Student: What surface of the target, an actinomycete riboflavin synthase, does this nanobody cover?
Target: MQGHIDGTATLLTVTPGGAWRVLRFSLPPEAAPLVTDKGSIAVDGVSLTVSAISPAEAPEQWFEVSLIPETLAATTLGGRAIGDRVNIETDILARHVERMLALRGVAEARA
Starting nanobody, numbered sequentially: DVQLQASGGGSVQAGGSLRLSCVASQNISSFVGMGWYRQVPGSQRERVALINSYGIDYAGSVEGRFTISRDNAKNSIYLQMNNLKPEDSAVYYCRAIDYDDYWGQGTQVTVSS

Here is the predicted structure of the unmutated complex.
């Protein structure tokens, strides 16, 4: 059994940004509603801040993270190649909100 | 449920050329990316070339010798392999990347010295 994961993503681009590096990942449909700009996401167990996200209407959903040199040196993310898959874990608060909305929708339909 | 069929492998002498083809059962413009990987028995599959909407990426060992291309009208990608070396001998697999991975059955490339 895999550890705790909420989906997988594929590394699409790696862009240098001064002293840091910007990684763009695909965003699977089940995770897309749970990820937002400036929000938190874990990528292969590394907790990161989402630096950019695709528009909601985009046919190809993606998110970006910016990795500072310390993170690149200290994690396996610095060695990832385009096409590599990573595990993602979404913010627990976002998952709670999704659950609350689902239960509210059921209650309203029964009313 | 995506099917990928790779073909074009064979035996050549070092310095020779081969062209691999991979045909998908559905429109390839909908994939996040496509590419070629290769595997020698007892080793993990290694990336050879990948193409997505942002560009093309080659493994260092094949750069300058191999060229990946895509033909959306034929739902196909290709790998032109020039100046082949014995170390290029492997089973070559086509990969399509959506939110899941899809793999073809592979085609054998054998390069004799």
């Amino acid at each position: 059994m895999q550890g705790h994961i909420d989906g997988t993503a594929t590394l699409l681009t790696v862009t240098p940004g001064g002293a840091w590096r910007v990684l763009r990942f695909s965003l699977p449909p089940e995770a897309a509603p749970l990820v937002t700009d400036k929000g938190s996401i874990a990528v292969d167990g590394v907790s990161l801040t989402v630096s950019a996200i695709s528009p909601a209407e985009a046919p190809e959903q993606w998110f970006e993270v910016s990795l500072i040199p310390e993170t690149l040196a200290a994690t396996t993310l610095g060695g990832r190649a385009i096409g590599d898959r990573v595990n993602i874990e979404t913010d627990i608060l976002a998952r709670h909100v999704e659950r609350m909305l689902a239960l509210r929708g059921v209650a309203e339909a029964r009313a | 449920d995506v099917q990928l069929q790779a073909s074009g492998g064979g035996s050549v002498q070092a310095g020779g050329s081969l062209r691999l083809s991979c045909v998908a059962s559905q429109n390839i413009s909908s994939f996040v990316g496509m590419g070629w990987y290769r595997q020698v028995p007892g080793s993990q599959r290694e990336r050879v070339a990948l193409i997505n909407s942002y560009g093309i990426d080659y493994a260092g060992s094949v750069e300058g010798r191999f060229t990946i291309s895509r033909d959306n009208a034929k739902n196909s990608i290709y790998l032109q392999m020039n100046n082949l070396k014995p170390e290029d001998s492997a089973v070559y697999y086509c990969r399509a990347i959506d939110y899941d991975d899809y793999w073809g059955q592979g085609t054998q490339v054998t390069v004799s010295s």

Tutor: It covers strands bearing Thr10, Leu12, Thr13, Arg24 and Arg85, along with nearby Pro29 and a loop at Ile82, so the surface mixes greasy side chains with positive charges. The structures are modeled, and every binding effect is a prediction drawn from them.

Student: With proline in place of Ser53 and glutamine in place of Asp98, does the nanobody bind more tightly or more loosely?

Tutor: Far more loosely, by prediction, with no reliable placement on the target. Ser53 in CDR2 only grazes the target's Glu60, as Asp98 in CDR3 does its Arg85, so contacts explain little. Proline may distort the loop.

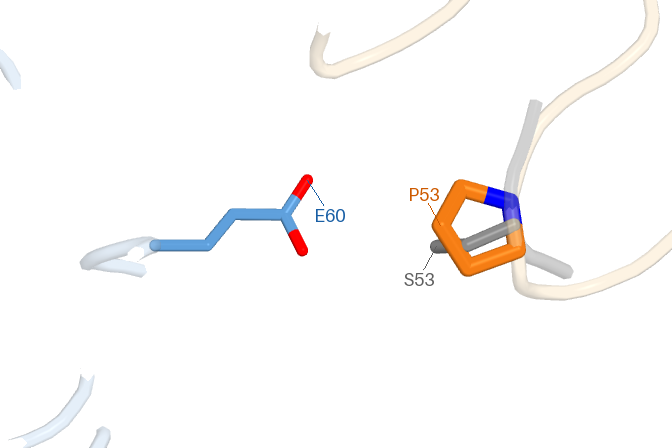
Proline in place of Ser53 near Glu60, with old side chains gray, new ones orange and target residues blue. Only one of the repeated predictions is pictured each time, with dashes for its possible hydrogen bonds; only those that persist from model to model count as bonds in the text.

Student: True or false: glycine in place of Tyr54, with tryptophan in place of Asp98, outperforms the parent sequence.

Tutor: False, it is predicted to fall far short, without a credible pose. Tyr54 in CDR2 lies against the target's Leu12, Thr13 and Arg24, hydrogen-bonding to the arginine. Glycine offers none of that, though the tryptophan may also hurt.

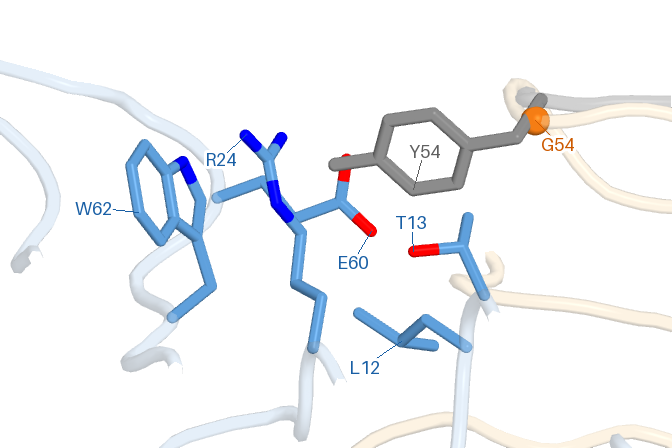
Glycine in place of Tyr54, overlaid on the parent pose near Leu12, Thr13 and Arg24.

Student: Is tyrosine in place of Asn52 better, worse or the same?

Tutor: Far worse in the model, which finds no convincing complex. Asn52 in CDR2 hydrogen-bonds to the backbone of the target's Leu12, and a bulky ring probably cannot reproduce that close fit.

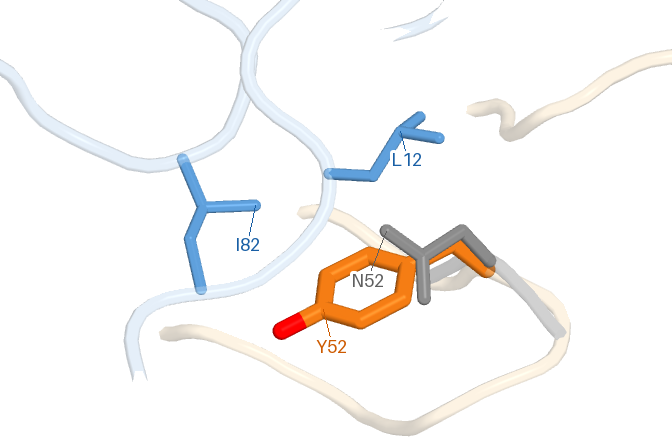
Tyrosine in place of Asn52, overlaid on the parent pose near Leu12 and Ile82.

Student: Does leucine in place of Ile97 weaken or strengthen the grip?

Tutor: It greatly weakens the predicted grip, leaving the pose uncertain. Ile97 in CDR3 rests on the target's Thr10. Leucine is just as greasy but branches farther from the backbone, so shape seems to matter.

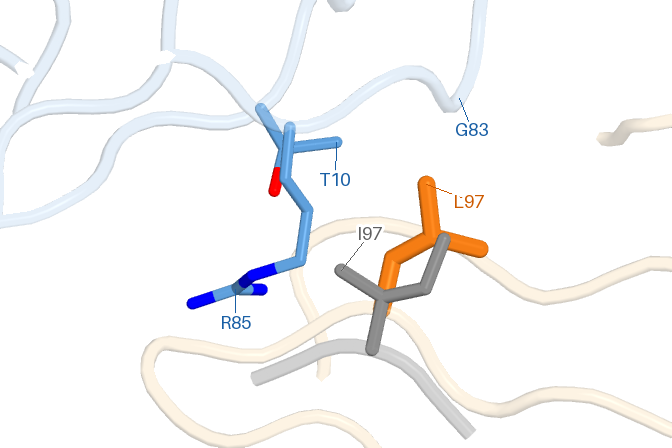
Leucine in place of Ile97, near Thr10, Gly83 and Arg85.

Student: Tell me if tyrosine in place of Val32, with asparagine in place of Asp98, compromises binding.

Tutor: Yes, predicted binding is compromised. Val32 in CDR1 touches the target's Leu12; the tyrosine also reaches Thr13 and Arg24, while Asn98 makes only glancing contacts. The nanobody shifts, and its Asn52 and Tyr54 lose their hydrogen bonds to Leu12 and Arg24. The new ring may be crowding Tyr54 toward the target's Thr15 and Pro16.

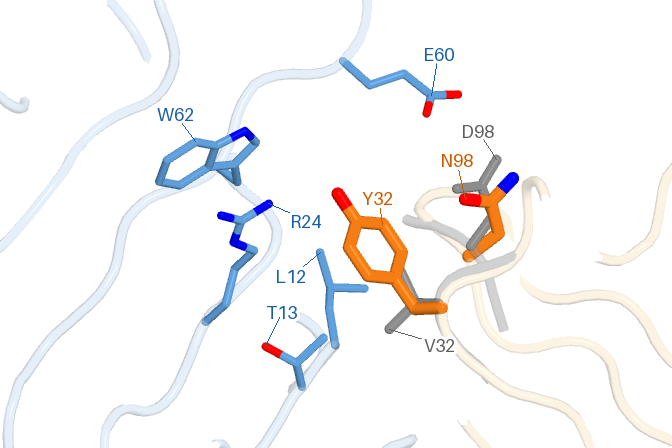
Tyrosine in place of Val32 and asparagine in place of Asp98, with the parent overlaid on the new pose near Leu12, Thr13 and Arg24.

Student: Does serine in place of Val32 sacrifice binding strength?

Tutor: Yes, a great deal of predicted strength, and no dependable pose emerges. Small, polar serine presumably covers the target's Leu12 poorly.

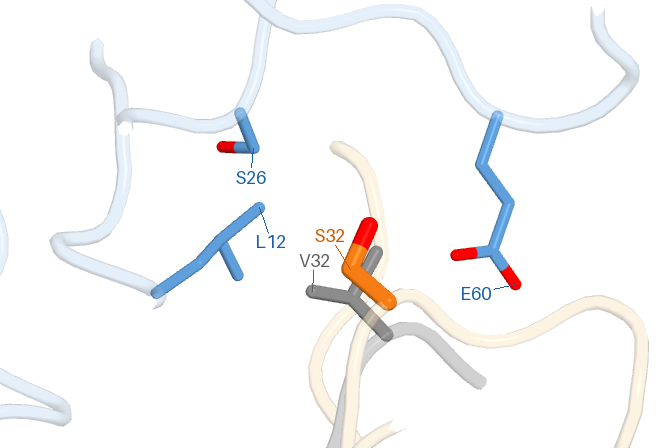
Serine in place of Val32, near Leu12, Ser26 and Glu60.

Student: Is binding tighter or looser with isoleucine in place of Tyr54 and leucine in place of Tyr99?

Tutor: Much looser, the model suggests, with no settled position. Tyr99 in CDR3 lies along the target's Leu27, Pro28 and Pro29, and its backbone hydrogen-bonds to Arg85. Both rings go at once, so neither loss can be singled out.

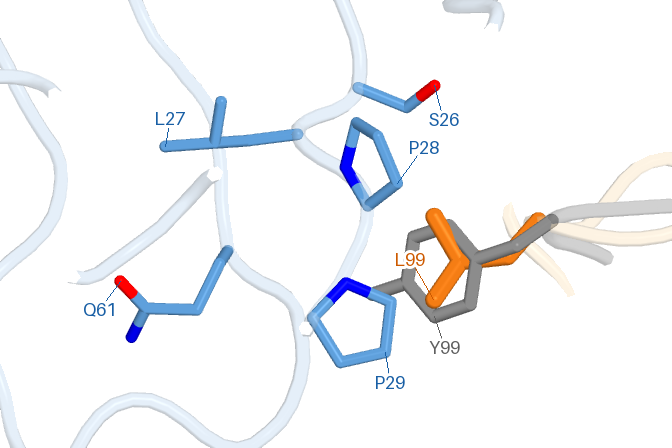
Leucine in place of Tyr99, near Leu27, Pro28 and Pro29.

Student: True or false: leucine in place of Tyr54, with asparagine in place of Asp101, beats the parent sequence.

Tutor: False, it is expected to do far worse, and its placement is unclear. Leucine lacks the flat ring, and neutral asparagine cannot keep the salt bridge from Asp101 in CDR3 to the target's Arg85. Either could matter.

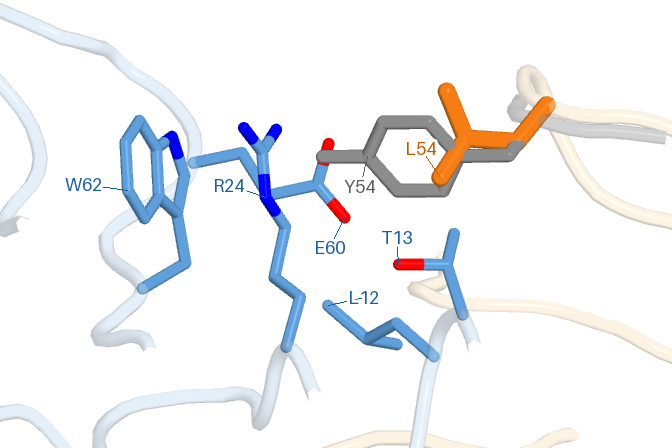
Leucine in place of Tyr54, overlaid on the parent pose near Leu12, Thr13 and Arg24.

Student: How does the mutant with valine in place of Asn52 and tryptophan in place of Asp101 compare?

Tutor: Far worse, computationally, with no trustworthy pose. Valine's side chain cannot hydrogen-bond to the target's Leu12 backbone, and tryptophan puts uncharged bulk beside its Arg85.

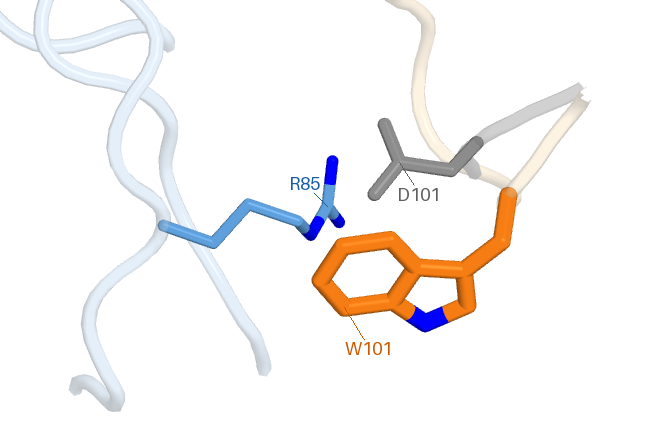
Tryptophan in place of Asp101, overlaid on the parent pose near Arg85.

Student: What happens to the grip with threonine in place of Val32 and glutamate in place of Asp101?

Tutor: It is predicted to weaken sharply, and the docking becomes doubtful. Threonine keeps valine's shape but brings a hydroxyl toward the target's Leu12; glutamate keeps the charge but lengthens its reach. Perhaps polarity or spacing is responsible.

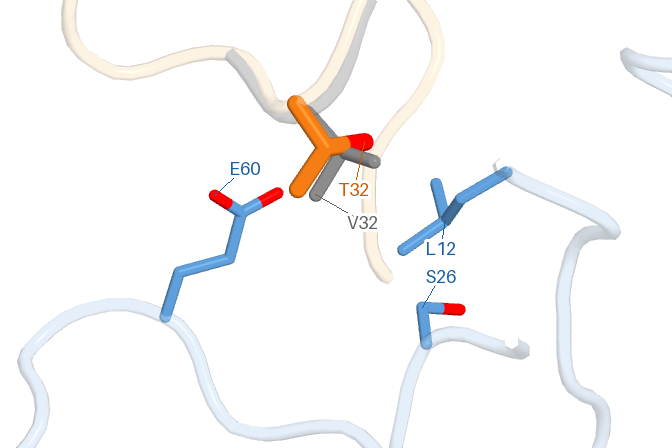
Threonine in place of Val32, overlaid on the parent pose near Leu12, Ser26 and Glu60.

Student: Does glutamine in place of Arg95 compromise binding?

Tutor: Yes, severely in the model, which yields no firm pose. Arg95 in CDR3 sits near the target's like-charged Arg85, but also hydrogen-bonds to the backbone of its Gly83. Shorter glutamine may miss that bond, outweighing any relief from repulsion.

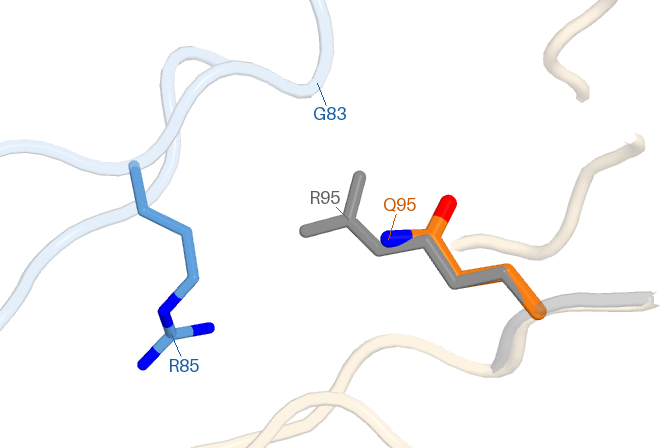
Glutamine in place of Arg95, overlaid on the parent pose near Gly83 and Arg85.

Student: Does leucine in place of Gly33 cost any strength?

Tutor: No, predicted strength improves, and this mutant becomes the parent sequence. Gly33 in CDR1 has no consistent contact, whereas leucine brushes the target's Thr10, Leu11, Ile82 and Gly83, plausibly filling a gap. The neighboring Val32 also gains contact with the target's Glu60.

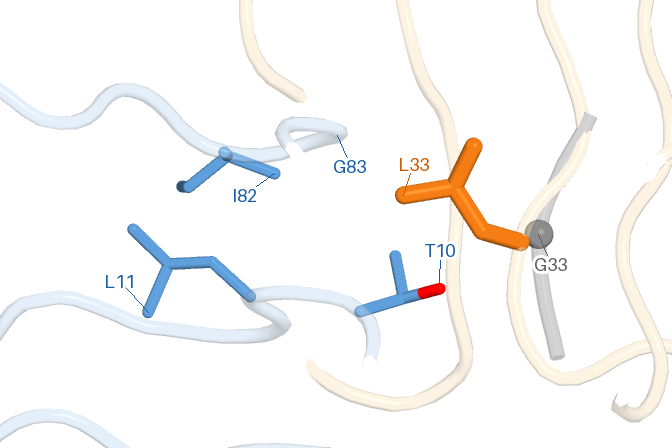
Leucine in place of Gly33, near Thr10, Leu11, Ile82 and Gly83.

Student: Does tyrosine in place of Leu33 bind more tightly or more loosely?

Tutor: Far more loosely, it is predicted, with no believable arrangement. The space that accepts leucine seems unable to hold a long, rigid ring.

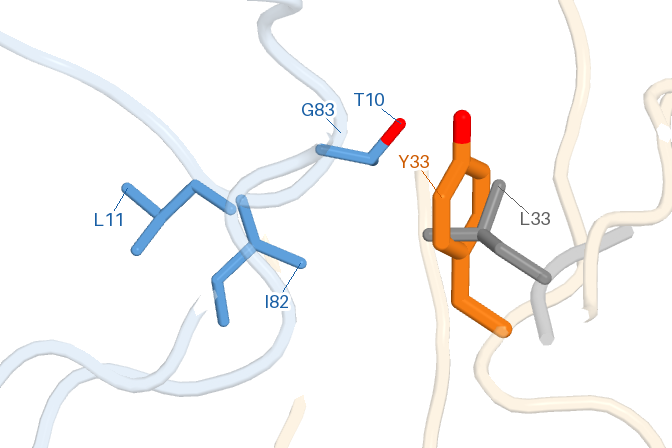
Tyrosine in place of Leu33, near Thr10, Leu11, Ile82 and Gly83.

Student: True or false: isoleucine in place of Val32, with valine in place of Tyr99, outperforms the parent sequence.

Tutor: True in the model, so both carry forward. Ile32 keeps the target's Glu60 but leaves Leu12. Val99 gives up Pro28 while retaining Pro29 and the backbone bond to Arg85. The nanobody's Tyr54 also loses its hydrogen bond to Arg24, and its Ile97 leaves Thr10. These losses do not explain the gain.

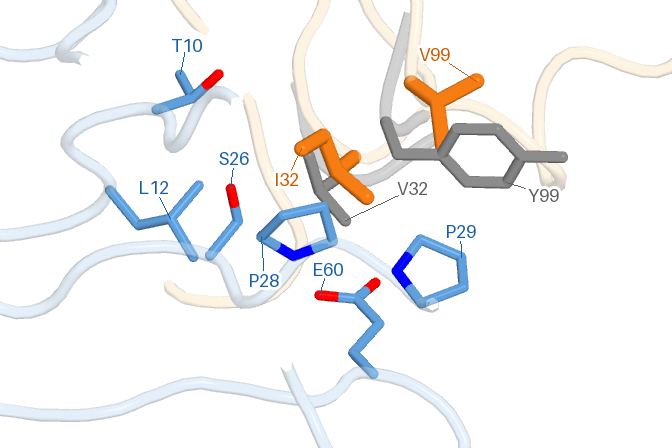
Valine in place of Tyr99 and isoleucine in place of Val32, near Leu12, Pro29 and Glu60.

Student: Is proline in place of Leu50, with lysine in place of Tyr54, better or worse?

Tutor: Far worse by prediction, with the pose unresolved. Leu50 in CDR2 leans on the target's Ile82. Proline could disturb the backbone there, while lysine brings a positive charge toward the target's Arg24.

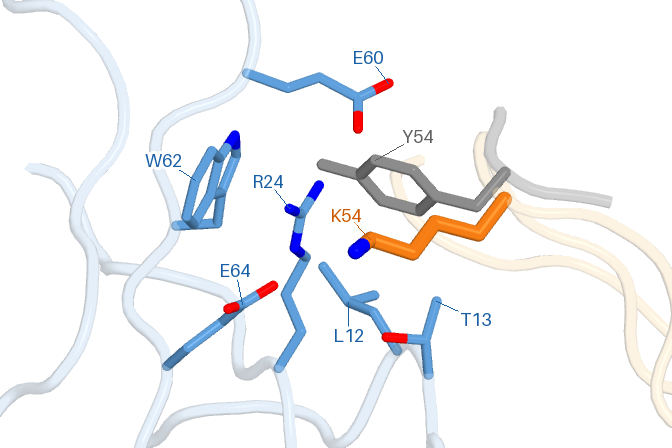
Lysine in place of Tyr54, overlaid on the parent pose near Leu12, Arg24 and Glu60.

Student: Does asparagine in place of Leu50, with phenylalanine in place of Tyr54, weaken or strengthen the grip?

Tutor: It strengthens the modeled grip, and both are kept. Asn50 still touches the target's Ile82 and adds a hydrogen bond to its backbone. Phe54 keeps Leu12, Thr13 and Arg24 and adds Glu60 and Trp62, while the nanobody's framework Arg47 now meets the target's Ala81. Either mutation could account for the gain.

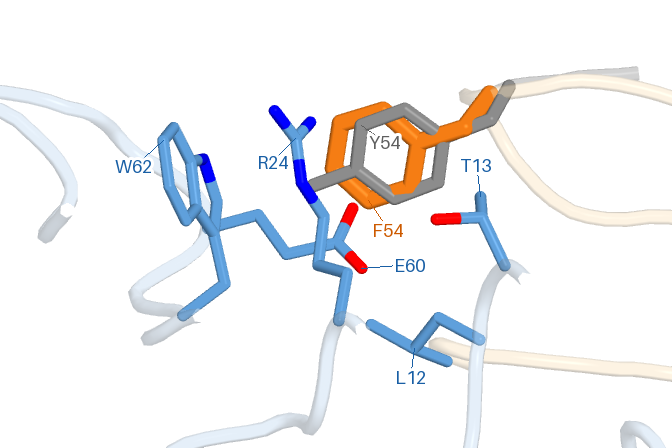
Phenylalanine in place of Tyr54, near Leu12, Thr13, Arg24, Glu60 and Trp62.

Student: Which design comes out best overall?

Tutor: This one, carrying Ile32, Leu33, Asn50, Phe54 and Val99. Its interface is modeled with confidence, and it is predicted to bind far better than the start.
Final nanobody: DVQLQASGGGSVQAGGSLRLSCVASQNISSFILMGWYRQVPGSQRERVANINSFGIDYAGSVEGRFTISRDNAKNSIYLQMNNLKPEDSAVYYCRAIDVDDYWGQGTQVTVSS

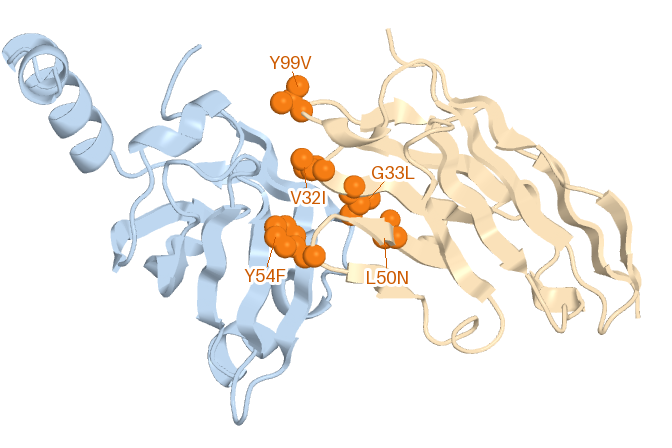
The final complex, with the target pale blue, the nanobody pale orange and side chains that differ from the start as orange spheres.

Student: What does this target want from a binder?

Tutor: The predictions favor hydrogen bonds to its backbone: from the binder's Asn52 to Leu12, Arg95 to Gly83, and Asn50 to Ile82. They favor an aromatic ring at binder position 54, over Leu12, Thr13 and Arg24, with no hydroxyl required, though that position only ever changes alongside another. Branched, nonpolar side chains suit binder positions 32, 33 and 97. Valine suffices at 99, beside the target's Pro29, and aspartate remains the safest choice at 101, against its Arg85.

Avoid serine at 32, tyrosine at 33 or 52, glutamine at 95 and leucine at 97, each very costly on its own in the models. Tyrosine at 32, proline in CDR2 and non-aromatic residues at 54 also look risky, though that evidence comes from paired mutations.